The target is a GP-PDE domain-containing protein from Thermoprotei.

Target sequence: MRRVTQLKRKFILTGHRGAEALAPENTLPSFLKALECGATGIEFDVRRTLDGVAVIAHDDELDRVAGVNLKVSESRYSDLQKVRVGGLARVPTLREVLALAKGRLYVDIEIKVQGVEEEVAEALRELDMLDEALVTSFLPAPLEKLRKLEPQLDIGVLVEEWDDEYLDIARRLGAVAILPSHEILTRDLVAKIKREGYSVITWTVNSLEEAERLVEMGVDGIITDNPCLLKPIREKAAL

Starting nanobody, numbered sequentially rather than by an antibody scheme: EVQLVESGGGVVQPGGSLRLSCVASRILRKHNDKAWYRQTPGNQRDWLATISYTGRIYYADSVKGRFTVSRDNAKNTVYLQMNSLRPEDTALYYCRDNDLEYWGQGTLVTVSS

All structures and outcomes described here were computed, and no binding was measured.

The first design carried R29N in CDR1 and scored far below the starting nanobody. R29 had rested against target F138 and E160, whereas the asparagine only grazed E160. Its shorter side chain probably could not reach across this aromatic and acidic patch. The starting sequence remained the incumbent.

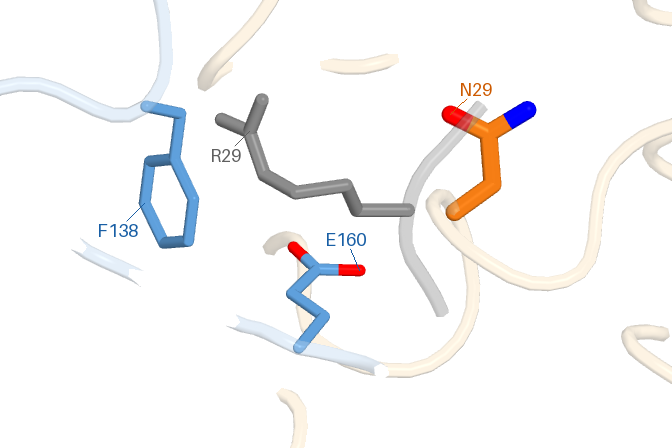
R29N beside target F138 and E160, with the old side chain in gray, the new one in orange and target residues in blue. These views use one predicted model apiece and draw its polar contacts as dashes; a bond that most other predictions lack is treated as absent in the text.

R56K/D99L, spanning CDR2 and CDR3, was strongly disfavored by the calculation and was dropped. R56 had formed salt bridges with target E20 and D225, while D99 had a hydrogen bond to target H58 and a salt bridge with K112. The mutant could not be placed reliably on the target. Leucine cannot replace aspartate's polar interactions, which may have mattered, but the two mutations were not separated.

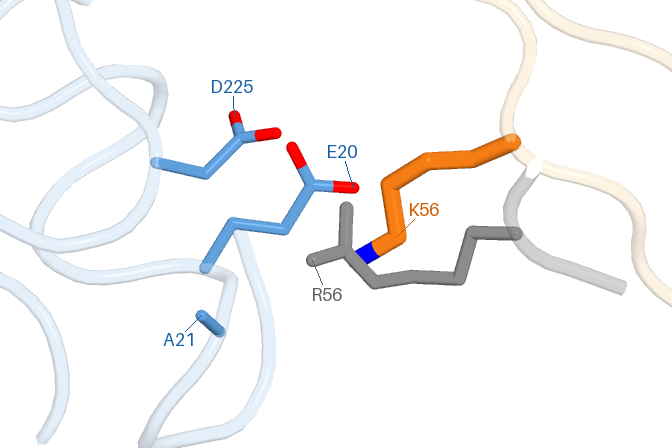
R56K with target E20, A21 and D225.

With K30R in CDR1, predicted binding was essentially unchanged. The backbone hydrogen bond to target E160 persisted, and the arginine added a salt bridge with E161. That extra charge pair brought no evident benefit, so K30 stayed.

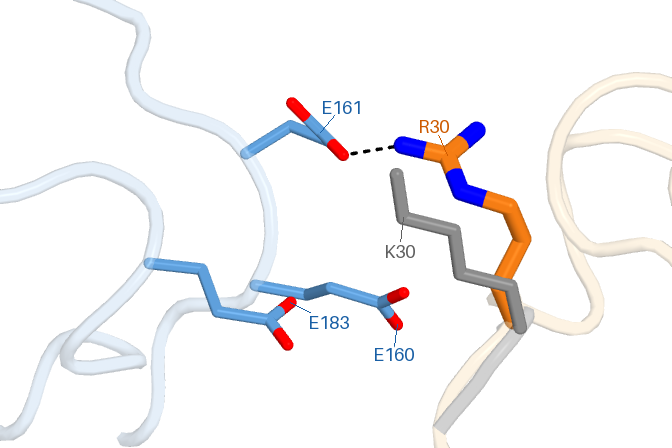
K30R near target E160, E161 and E183.

The CDR2 pair T50S/Y58R gave a much poorer predicted binder and was discarded. Both original residues had lain against target R64, and no dependable binding mode emerged for the mutant. An arginine beside R64 may have been repelled, and serine lacks threonine's methyl group for packing. Either change, or both, could have been responsible.

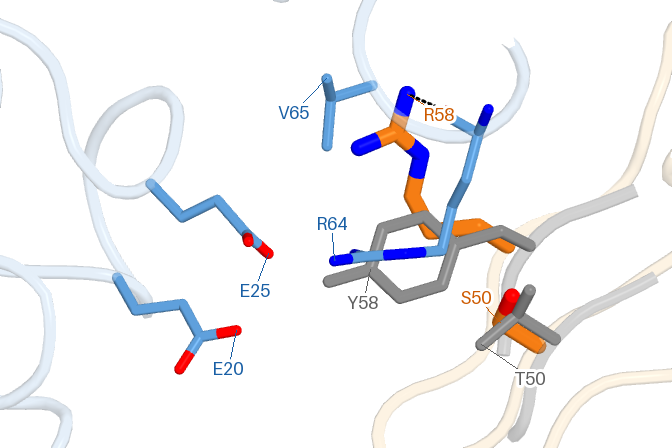
T50S/Y58R with target E20, E25, R64 and V65.

Y53H, also in CDR2, improved the modelled interface. The tyrosine had made no consistent contact, but the histidine settled against target W203 and hydrogen-bonded to T204. Next to it, binder T54 gained a hydrogen bond to target D225, although binder R56 lost its packing against target E20. The smaller polar ring seemed to fit where tyrosine could not. This design became the incumbent.

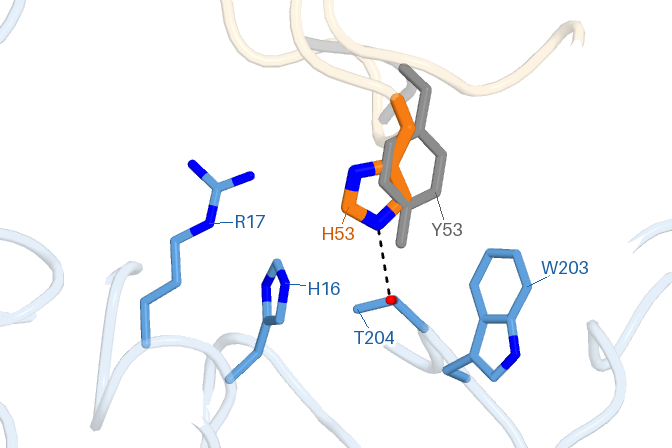
Y53H among target H16, R17, W203 and T204.

Built on Y53H, H31L/I57L was predicted to bind more tightly, and both mutations were carried forward. In CDR1, H31 had hydrogen-bonded to target E160 and E183. Leucine gave up those side-chain bonds but kept the backbone bond to E160, still packed against both glutamates, and also reached target W203. Nonpolar packing may therefore have suited this spot better than hydrogen bonding. Position 57 in CDR2 had no stable target contact before or after, which made L31 the likelier contributor, though it was not tested alone. Elsewhere, binder R56 regained its packing against target E20, and binder D99 lost its packing against target K112.

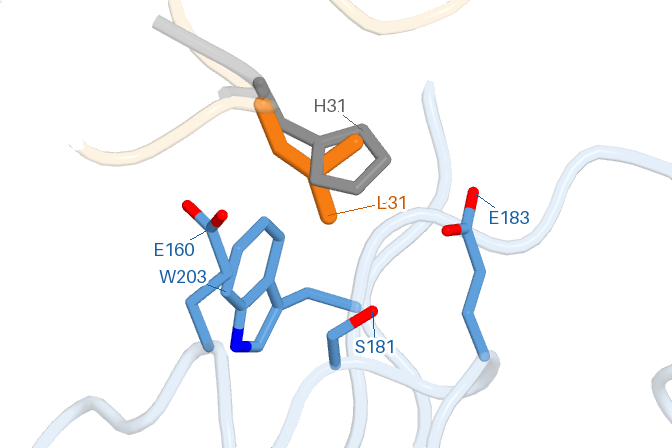
H31L with target E160, S181, E183 and W203.

K30Y scored far below this new incumbent. The tyrosine lay against target F138 and E160, but the backbone hydrogen bond from position 30 to E160 disappeared. Binder R29 lost its own hold on F138 and E160, and binder L31 came away from target W203. The ring apparently competed with R29 for the same surface and disturbed the loop.

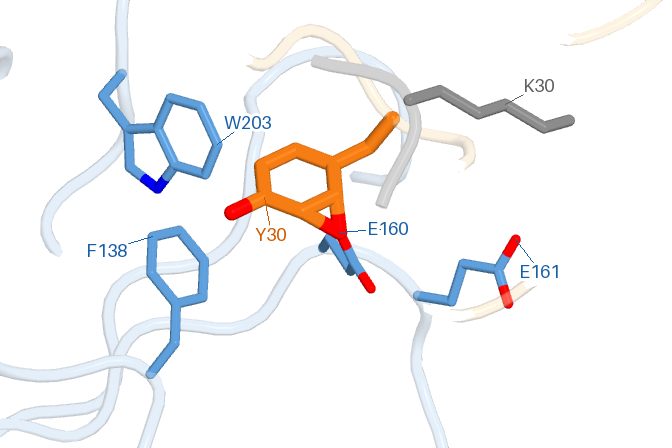
K30Y beside target F138, E160, E161 and W203.

K30R/Y58H scored about level with the incumbent and was not adopted. R30 kept the backbone bond to target E160 and formed salt bridges with E161 and E183. H58 stayed against target R64 but lacked the tyrosine's hydrogen bond to target E20. Opposing effects could have cancelled, although the earlier result for K30R alone suggested that neither mutation mattered much.

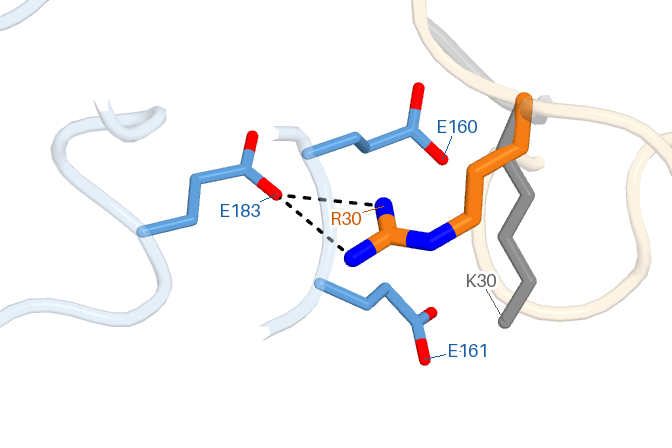
K30R with target E160, E161 and E183.

The modelled interface deteriorated sharply with L31I/N98Y. Isoleucine retained the contacts with target E160 and W203 but not E183. In CDR3, N98 had touched target D59, and the tyrosine added a hydrogen bond to it and packing against target H58. Meanwhile binder D99 lost both its hydrogen bond to H58 and its salt bridge with target K112, and binder R29 ended up near the like charge of K112. The bulky tyrosine may have displaced D99, but a cost from isoleucine's different branching could not be excluded. Neither mutation was kept.

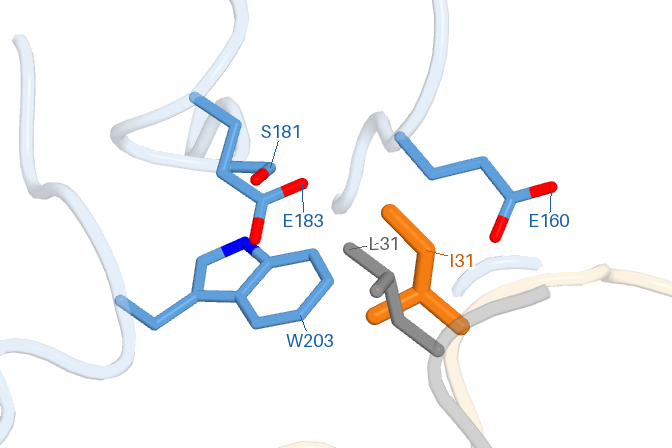
L31I near target E160, S181, E183 and W203.

The calculation was indifferent to R56H/Y58H, so the incumbent stood. R56 had lain along target E20 and hydrogen-bonded to its backbone, while H56 hardly reached it. H58 again lost the hydrogen bond to E20 and preserved the packing against target R64. The bonds to E20 thus appeared dispensable.

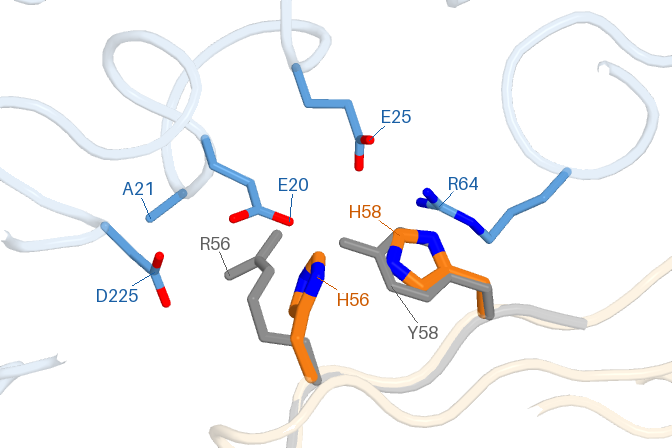
R56H/Y58H with target E20, A21, E25, R64 and D225.

R56N made no appreciable difference to predicted binding and was not retained. The asparagine only brushed target E20 and D225, and binder framework residue Y37 gained contact with target E61. This single mutation indicated that position 56 needed neither arginine's charge nor its reach in this background.

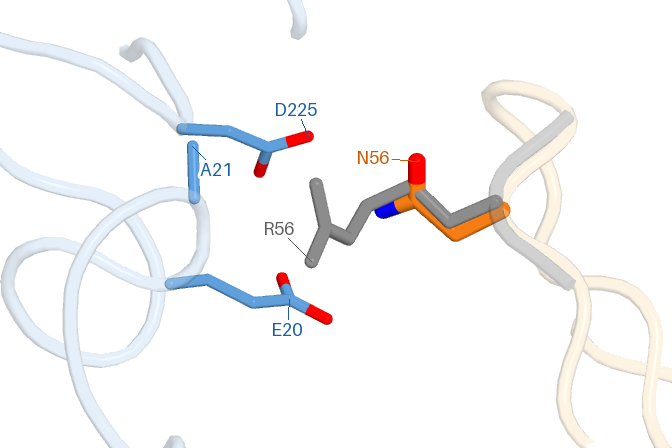
R56N beside target E20, A21 and D225.

S52T/Y58H scored roughly the same as the incumbent, which stayed in place. S52 in CDR2 had no persistent target contact, and threonine made only a glancing one with target E20. H58 once more kept the contact with target R64 without bonding to E20, suggesting that either ring could serve at position 58.

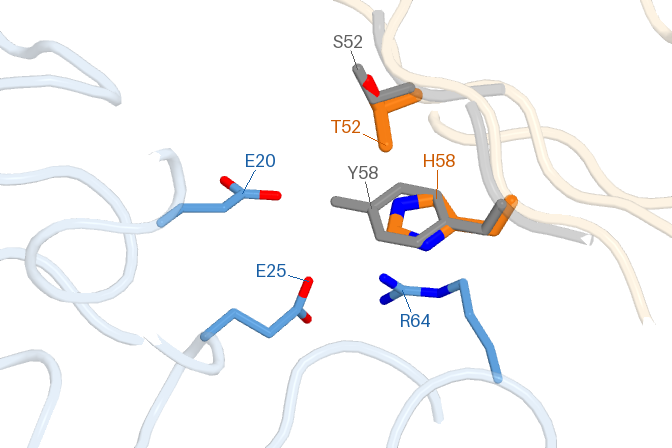
S52T/Y58H with target E20, E25 and R64.

R56Y was a far poorer predicted binder. Where arginine had engaged target E20, no contacts could be assigned to tyrosine because the placement of the nanobody was too uncertain. Losing the E20 interactions was an unlikely explanation, since histidine and asparagine had been tolerated. The large, rigid ring may not have fitted, but the contacts could not establish this.

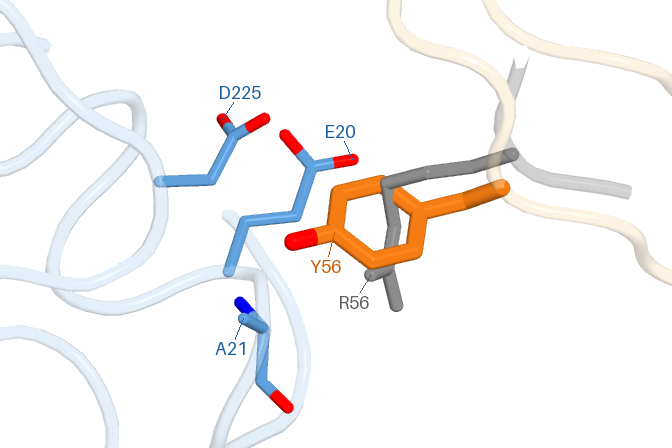
R56Y near target E20, A21 and D225.

L31G was predicted to bind much more weakly than the incumbent. Glycine preserved the backbone bond to target E160 but lost all of leucine's packing against E160, E183 and W203. Farther away, binder H53 lost packing against target T204 and binder E101 approached the like-charged target D60, although binder N98 gained a hydrogen bond to target D59. An unfilled space and a more flexible loop probably both contributed.

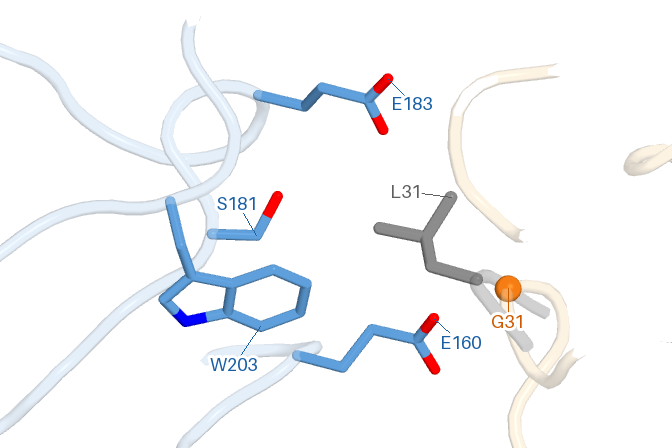
L31G with target E160, S181, E183 and W203.

The best design overall was H31L/Y53H/I57L, which scored far above the starting nanobody and had a confidently predicted interface.

Final sequence: EVQLVESGGGVVQPGGSLRLSCVASRILRKLNDKAWYRQTPGNQRDWLATISHTGRLYYADSVKGRFTVSRDNAKNTVYLQMNSLRPEDTALYYCRDNDLEYWGQGTLVTVSS

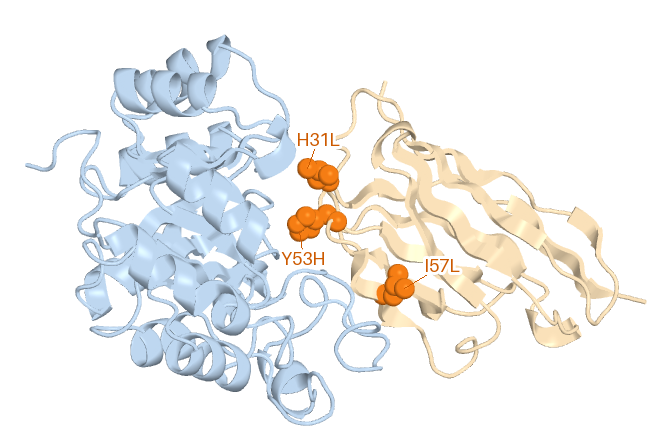
The final complex, with the target in pale blue, the binder in pale orange and the side chains of H31L/Y53H/I57L as orange spheres.

The predictions favored a binder that engaged the surface around target W203 from both CDR1 and CDR2. That meant a long side chain at 29, here arginine, against target F138 and E160; lysine or arginine at 30, preserving the backbone bond to E160; leucine at 31 against E160, E183 and W203; and histidine at 53 against W203 and T204. More tentatively, because the evidence came from paired mutations, they favored threonine at 50 and a ring at 58 beside target R64, and aspartate at 99 facing target H58 and K112. Binder D33, R96 and E101 formed salt bridges with target R17, E61 and R47, respectively, but were never varied.

Extra salt bridges from position 30 brought no predicted gain, and position 56 accepted smaller polar residues. The calculation disfavored shortening R29, removing the side chain at 31, and placing tyrosine at 30 or 56, as well as designs whose new contacts came at the expense of those made by R29 or D99.